The target was a surface antigen-like protein from the marine alga Emiliania huxleyi, possibly a single domain of it. The site lay near the end of the chain shown, on a short strand and its neighbouring loops.

Target sequence: TTLLSVDFPSSLVSVGDCAFHCCTALTSVALPVGVVSIGEEAFCSCSSLASVTLPASVTSIGRGAFRSCRSLTSVALPAGVVSIGEEAFSSCSLTSIHLPAGVTSIGYRTFAGCR

Starting sequence of the 94-residue minibinder: SLSSYFEIGDAQIMKVIGEEDRDAPFIWIRNVPKVIVKEVKEFLEKKGIKVYVSPKEEDHVNLNLIAFGYDSEEEVEKLKEEIRKFIEEKIEEQ

A model of the two together, with the target as the first chain:
């Protein structure tokens, strides 16, 4: 809960399930090129997270990956995203979204509670 | 039992960029039986509603709808009731 920033190894392929769950001091994340998937609840309850950079390699955003990221007002979904999990952006502050043409799966309540 | 578990949720209005660049209600539906999903999807698509199917279990799915053209609370509630009646009818036919 005290983590302020993260330096990711350049070889990272996936962000693990719950990896940064409740990292309430984390304000920004830039995932390295090569990351394919964001794990289930990976950034759940990162209440100060305002900026997320997803590399073009990302195809999958897991269930609840950014649930309750209340400071997140926008996110750029890379063109290669195919699936967005259940509640992935639930209770964020998104008011608009661009859905890439390749998205075939949007989970239950993905944008519920966004203000 | 098929009929008692599906649920139509509250609409979440979002501006959809690149798809007419306008607001649309996002409506979720939980626990739709797979045996009727094709018919439910066709029903909604004829109304101009964009439908995303999410696997849930072997015999049920969840749906996410982007209901372009349903701009008022009254229109959304009317749509939800139409959807509920359609799903109930199709479940009864099984």
């Amino acid at each position: 809960t005290t983590l302020l920033s993260v330096d990711f190894p350049s070889s990272l392929v996936s962000v693990g399930d719950c990896a940064f769950h409740c990292c309430t001091a984390l304000t920004s994340v830039a995932l390295p090129v090569g990351v394919v998937s964001i794990g289930e609840e990976a950034f759940c309850s990162c209440s100060s997270l305002a900026s997320v950079t997803l590399p073009a390699s990302v195809t999958s955003i897991g269930r609840g990956a950014f649930r309750s990221c209340r400071s997140l007002t926008s996110v750029a979904l890379p063109a290669g995203v195919v699936s967005i999990g259940e509640e992935a952006f639930s209770s964020c502050s998104l008011t608009s979204i661009h859905l890439p043409a390749g998205v075939t799966s949007i989970g239950y309540r993905t944008f519920a509670g966004c203000r | 039992s098929l009929s008692s578990y599906f649920e139509i949720g509250d609409a979440q209005i979002m501006k959809v960029i690149g798809e007419e660049d306008r607001d649309a209600p996002f409506i979720w539906i939980r626990n739709v039986p797979k045996v009727i999903v094709k018919e439910v999807k066709e029903f909604l698509e004829k109304k101009g509603i964009k439908v995303y199917v999410s696997p849930k279990e072997e015999d049920h799915v969840n749906l996410n709808l982007i209901a372009f053209g349903y701009d008022s609370e009254e229109e959304v509630e009317k749509l939800k009731e139409e959807i509920r009646k359609f799903i109930e009818e199709k479940i009864e036919e099984q």

Every structure, gain and loss described here was computed rather than measured. Each round modified the best design so far, called the baseline, and was compared with it.

## Round 1: Trp28

Binder tryptophan 28, on a strand, was changed to phenylalanine. Its contacts were unknown because the starting design could not be placed reliably on the target. The substitution hurt predicted binding and was dropped. Placement remained uncertain, leaving no structural explanation.

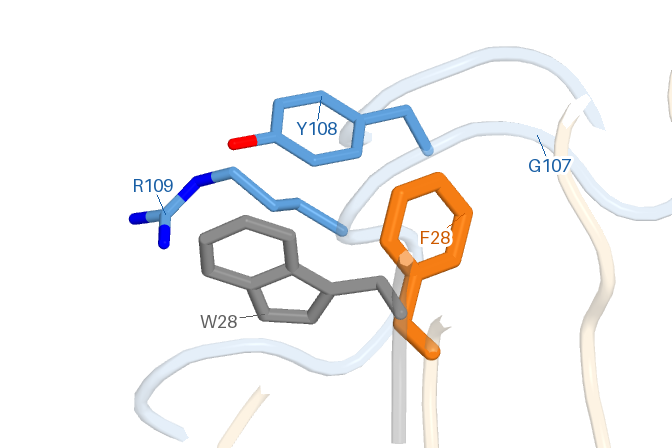
Tryptophan 28 to phenylalanine near target Gly107, Tyr108 and Arg109, with the old side chain gray, the new one orange and the target's residues blue. Throughout, dashed lines are the polar contacts of just the one model drawn; some don't hold up in repeat predictions, and the text doesn't count them.

## Round 2: Asn64

Binder asparagine 64, another strand residue with unknown contacts, was changed to glutamine. With this substitution, modelled binding improved, and the design became the baseline. Gln64 hydrogen-bonded to the backbone of target Arg109, perhaps because its extra methylene gave the amide more reach.

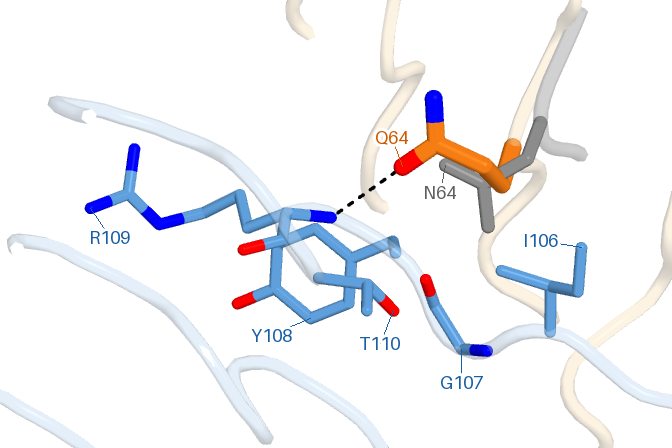
Asparagine 64 to glutamine, with target Ile106 through Thr110.

## Round 3: Ser54 and Asn62

Binder serine 54 was changed to asparagine and asparagine 62 to methionine. From their strands, Ser54 had hydrogen-bonded to the backbone of target Tyr108, and Asn62 had rested against that residue. Following these substitutions, the complex showed impaired predicted binding, and neither was kept.

Met62 lay against target Gly107 and Tyr108, but Asn54 only grazed the loop, and binder Gln64 lost its bond to target Arg109. The lost hydrogen bonds may have outweighed any new packing.

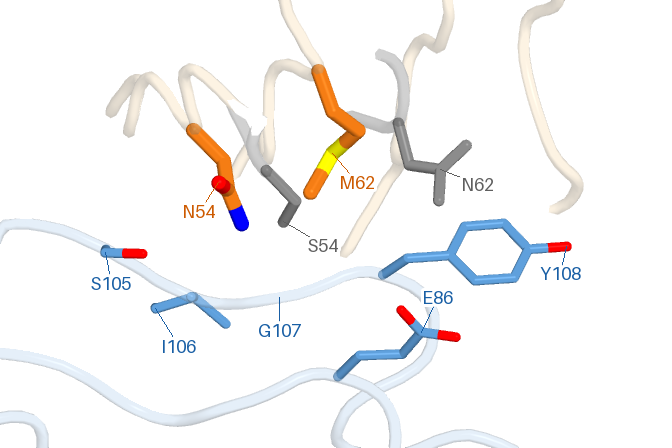
Serine 54 to asparagine and asparagine 62 to methionine, with target Glu86 and Ser105 through Tyr108.

## Round 4: Gly18 and Arg30

Two binder strands were modified by changing glycine 18 to methionine and arginine 30 to glycine. Gly18 had made no consistent contact, while Arg30 had leaned on target Tyr108. Predicted affinity rose sharply, and both substitutions entered the baseline.

Met18 reached target Leu99, while Gly30 hardly met Tyr108. Binder Glu7 gained a hydrogen bond to target Tyr108, and binder Ala11 and Met14 replaced Gln12 against target Phe111 and Cys114, respectively. Methionine plausibly covered a hydrophobic surface, and removing arginine may have made room for Glu7, but this round could not separate the effects.

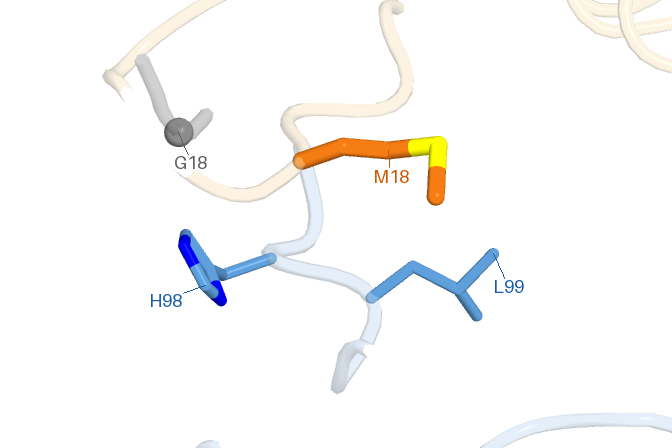
Glycine 18 to methionine, with target His98 and Leu99.

## Round 5: Met18 and Glu57

Binder methionine 18 was changed to glycine and glutamate 57 to aspartate. Met18 had covered target Leu99, whereas Glu57, on another strand, had no regular target partner. The pair badly hurt computed binding and was discarded.

Gly18 only brushed target His98, and Asp57 stayed unengaged. The contacts recently gained by binder Glu7, Ala11 and Met14 vanished even though Gly30 remained. This suggested that Met18 supported the wider interface, although an effect of Asp57 could not be excluded.

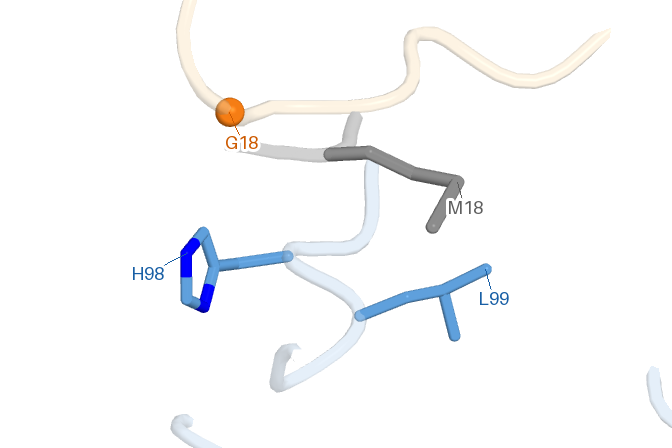
Methionine 18 to glycine, with target His98 and Leu99.

## Round 6: Ile13 and Asp23

Binder isoleucine 13 was changed to glycine and aspartate 23 to valine. Ile13, in a loop, had skimmed target Thr95 and Arg115, while Asp23, on a strand, had no lasting contact. With these substitutions, predicted binding improved, and both were carried forward.

Gly13 scarcely reached target Thr95, Val23 found no stable partner, and binder Glu19 lost contact with target Ala101. The contacts did not explain the gain.

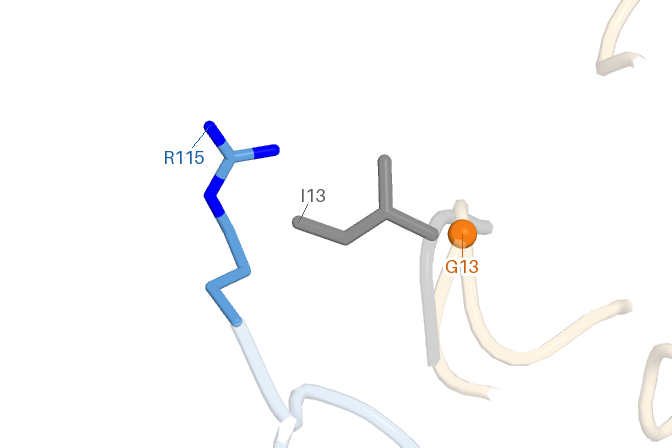
Isoleucine 13 to glycine, with target Arg115.

## Round 7: Trp28

Binder tryptophan 28, now spanning target Tyr108, Arg109 and Ala112, was changed to isoleucine. Following this substitution, the modelled complex showed greatly impaired binding, so the baseline stood. Ile28 reached only Tyr108, and binder Val16 lost target Phe111. A small branched side chain apparently could not replace the broad indole ring.

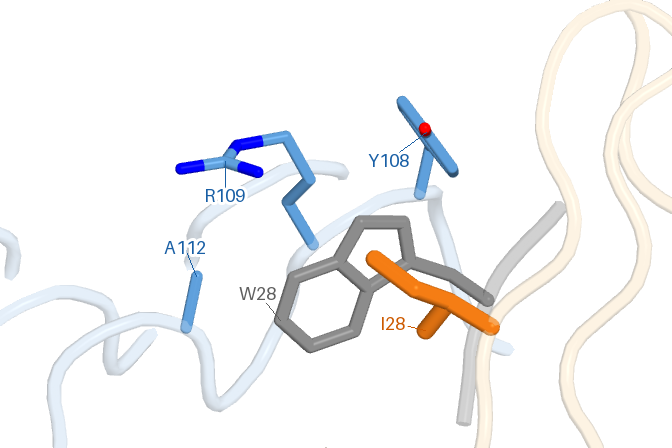
Tryptophan 28 to isoleucine, with target Tyr108, Arg109 and Ala112.

## Round 8: Ala11

A binder loop was modified by changing alanine 11, which sat against target Phe111, to leucine. Predicted affinity fell steeply, and alanine was retained. Leu11 still met Phe111, but binder Val16 no longer did, suggesting that the added bulk disturbed a close fit around the ring.

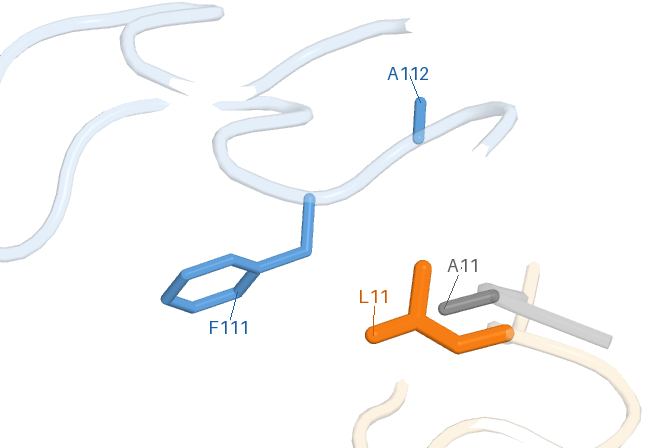
Alanine 11 to leucine, with target Phe111 and Ala112.

## Round 9: Ile17 and Gln64

Binder isoleucine 17 was changed to valine and glutamine 64 to tyrosine. Ile17, on a strand, had contacted target Ser96 and His98 and formed backbone hydrogen bonds with Ile97 and Leu99. In this baseline, Gln64 had bonded to the backbone of target Ile106 and lain along Ile106 through Tyr108.

The pair severely hurt predicted binding and was rejected. The binder could no longer be placed reliably, so neither the shorter valine nor the bulky tyrosine could be singled out.

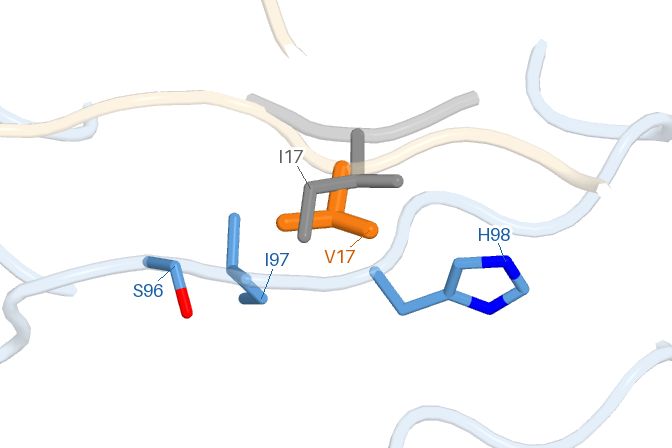
Isoleucine 17 to valine, with target Ser96, Ile97 and His98.

## Round 10: Ile29

Binder isoleucine 29, a strand residue in marginal contact with target Tyr108, was changed to tryptophan. With this substitution, computed binding weakened greatly, and the baseline stayed. Trp29 made similarly faint contact, so the interface offered no explanation. Crowding within the binder was one possibility.

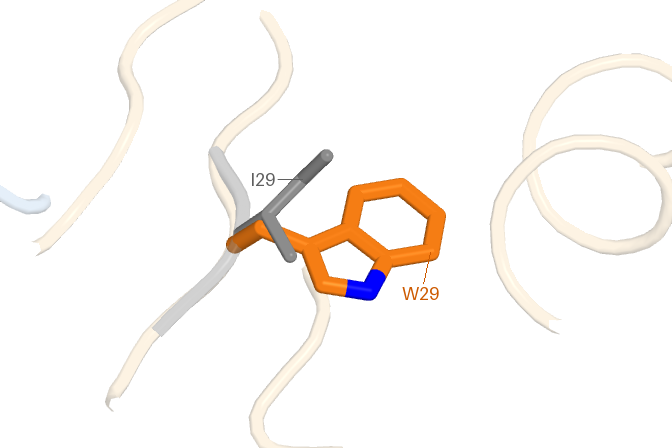
Isoleucine 29 to tryptophan, with no target residue close enough to draw.

## Round 11: Val16

Binder valine 16, a strand residue touching target Leu99 and Phe111, was changed to proline. Afterwards, the complex showed much poorer predicted binding, and valine was kept.

Pro16 retained only Leu99, and neighbouring binder Lys15 lost its backbone bond to target Ile97. Proline's ring restricts the backbone, so it probably distorted the pairing between binder and target strands.

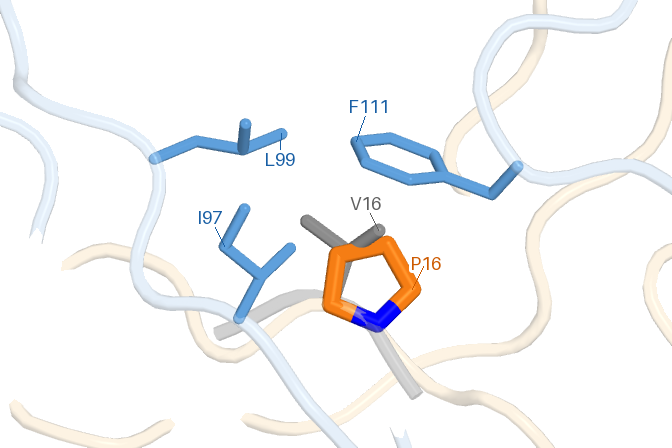
Valine 16 to proline, with target Ile97, Leu99 and Phe111.

## Round 12: Gln64

The binder was modified by changing glutamine 64, which bonded to target Ile106 and extended to Tyr108, to proline. Expected affinity fell, and the substitution was dropped.

Pro64 still touched target Ile106 and Gly107 but lost Tyr108 and the hydrogen bond, while binder Tyr52 lost target Val103. Glutamine's length and amide both seemed useful here.

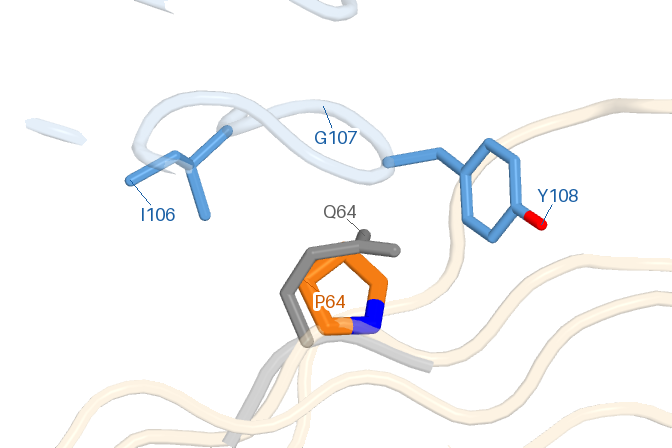
Glutamine 64 to proline, with target Ile106, Gly107 and Tyr108.

## Round 13: Gln12 and Lys15

Binder glutamine 12 was changed to phenylalanine and lysine 15 to leucine. Gln12, in a loop, had grazed target Cys114, while Lys15, on a strand, had formed backbone bonds with target Thr95 and Ile97. The pair hurt modelled binding and was not kept.

Leu15 preserved those bonds, and Phe12 only skimmed target Cys114 and Arg115. The contacts gave no clear cause, though both substitutions may have left hydrophobic surface exposed.

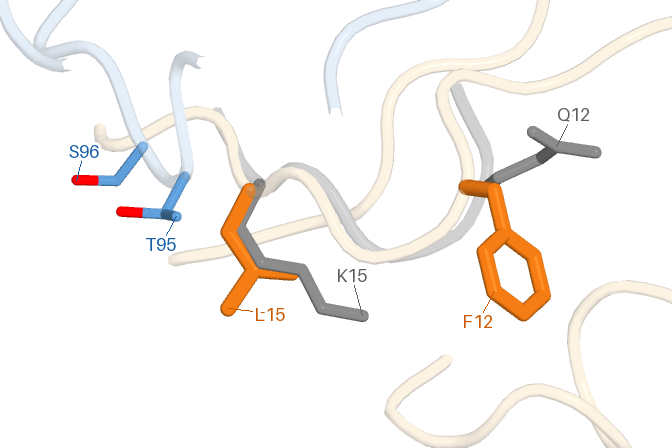
Glutamine 12 to phenylalanine and lysine 15 to leucine, with target Thr95 and Ser96.

## Round 14: Ile17 and Gly30

Binder isoleucine 17 was changed to glutamate and glycine 30 to arginine. Ile17 had lain over target Ser96 and His98, and Gly30 had hardly reached target Tyr108. With these substitutions, predicted binding weakened sharply, leaving the baseline unchanged.

Glu17 kept the backbone bonds and His98 contact but lost Ser96. Arg30 returned to target Tyr108, and binder Glu7 lost its bond there. A charge on the paired strand, competition for the tyrosine, or both could have been responsible.

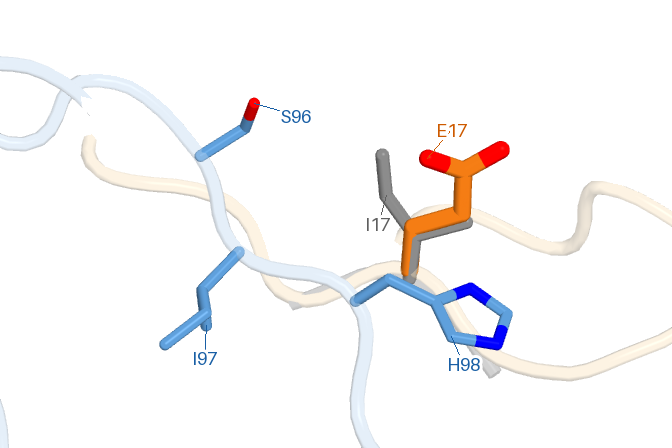
Isoleucine 17 to glutamate, with target Ser96, Ile97 and His98.

## Round 15: Val16 and Phe26

Binder valine 16 was changed to tryptophan and phenylalanine 26 to methionine. Both strand residues had touched target Phe111, with Val16 also meeting target Leu99 and Phe26 meeting target Ile106. Following these substitutions, computed binding was greatly impaired, and both were discarded.

The new side chains kept those partners, and Trp16 added target Ile97. However, binder Ala11 lost Phe111, and binder Lys15 lost its backbone bond to Ile97. Tryptophan may have wedged the strands apart, although its effect was not isolated.

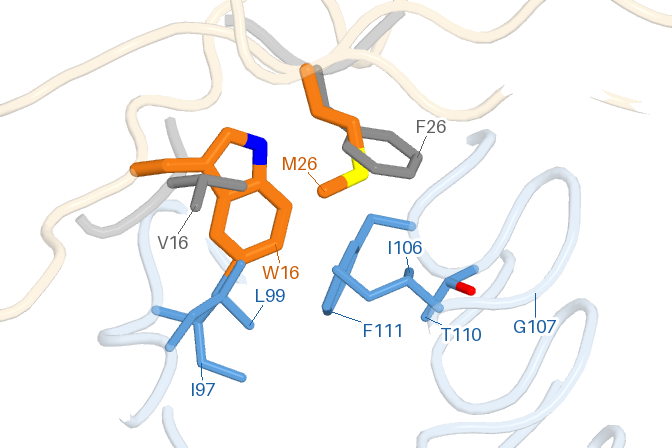
Valine 16 to tryptophan and phenylalanine 26 to methionine, with target residues including Ile97, Leu99, Ile106 and Phe111.

## Round 16: Trp28 and Gln64

The binder was modified by changing tryptophan 28 to tyrosine and glutamine 64 to asparagine. Trp28 had covered target Tyr108, Arg109 and Ala112, and Gln64 had lined target Ile106 through Tyr108. Predicted affinity fell, and the baseline stood.

Tyr28 kept those partners and added a hydrogen bond to Arg109, which binder Phe26 now also touched. Asn64 still bonded to the Ile106 backbone but lost glutamine's packing. That loss may have outweighed the gains, consistent with round 2, though the smaller ring could also have contributed.

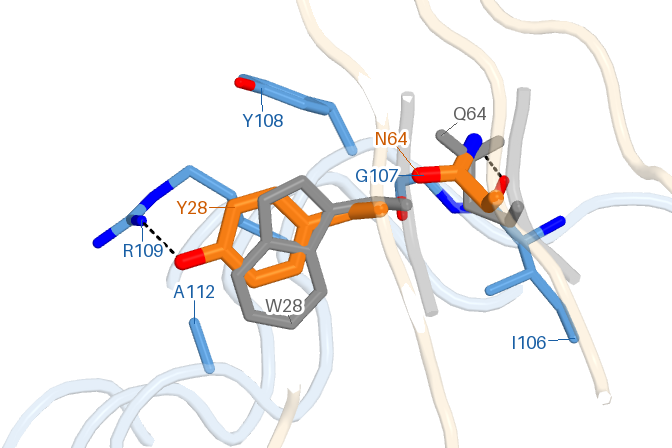
Tryptophan 28 to tyrosine and glutamine 64 to asparagine, with target Ile106 through Arg109 and Ala112.

## The final design and its lessons

The best design came from round 6. It combined glutamine 64, methionine 18, glycine 30, glycine 13 and valine 23, had a confidently modelled interface, and was predicted to bind far better than the start.

Final sequence: SLSSYFEIGDAQGMKVIMEEDRVAPFIWIGNVPKVIVKEVKEFLEKKGIKVYVSPKEEDHVNLQLIAFGYDSEEEVEKLKEEIRKFIEEKIEEQ

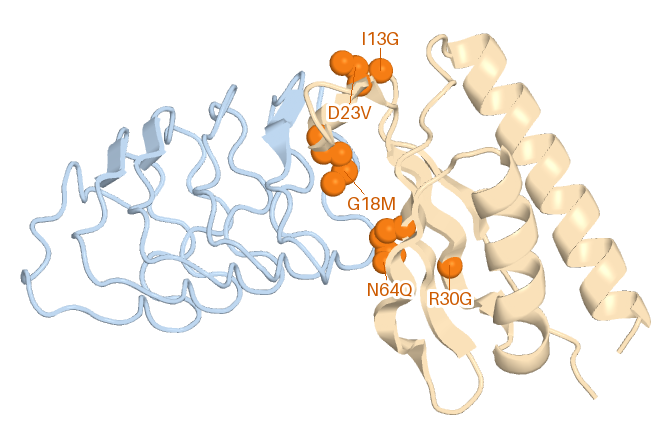
The final complex, with the target pale blue, the binder pale orange and side chains that differ from the start as orange spheres.

The predictions favored a binder strand whose backbone, at Lys15 and Ile17, paired with target Thr95, Ile97 and Leu99. Around it, they favored closely fitted hydrophobic side chains: small Ala11 and compact Val16 against target Phe111, Ile17 over target Ser96 and His98, and the longer Met18 on target Leu99. Binder Met14 and Phe26 added further cover around Phe111.

Along the target loop, they favored a broad aromatic ring at binder position 28 and glutamine's long amide side chain at 64, with binder Tyr52 and Asn62 also in contact. Glycine at binder position 30 may have helped Glu7 reach target Tyr108.

The predictions argued against proline at binder positions 16 and 64, extra bulk at 11 and 29, and smaller side chains at 28. Less certainly, paired substitutions argued against bulk at 16, charge at 17 and glycine at 18. New contacts were generally not favored when they came at the cost of hydrogen bonds to the target's strand.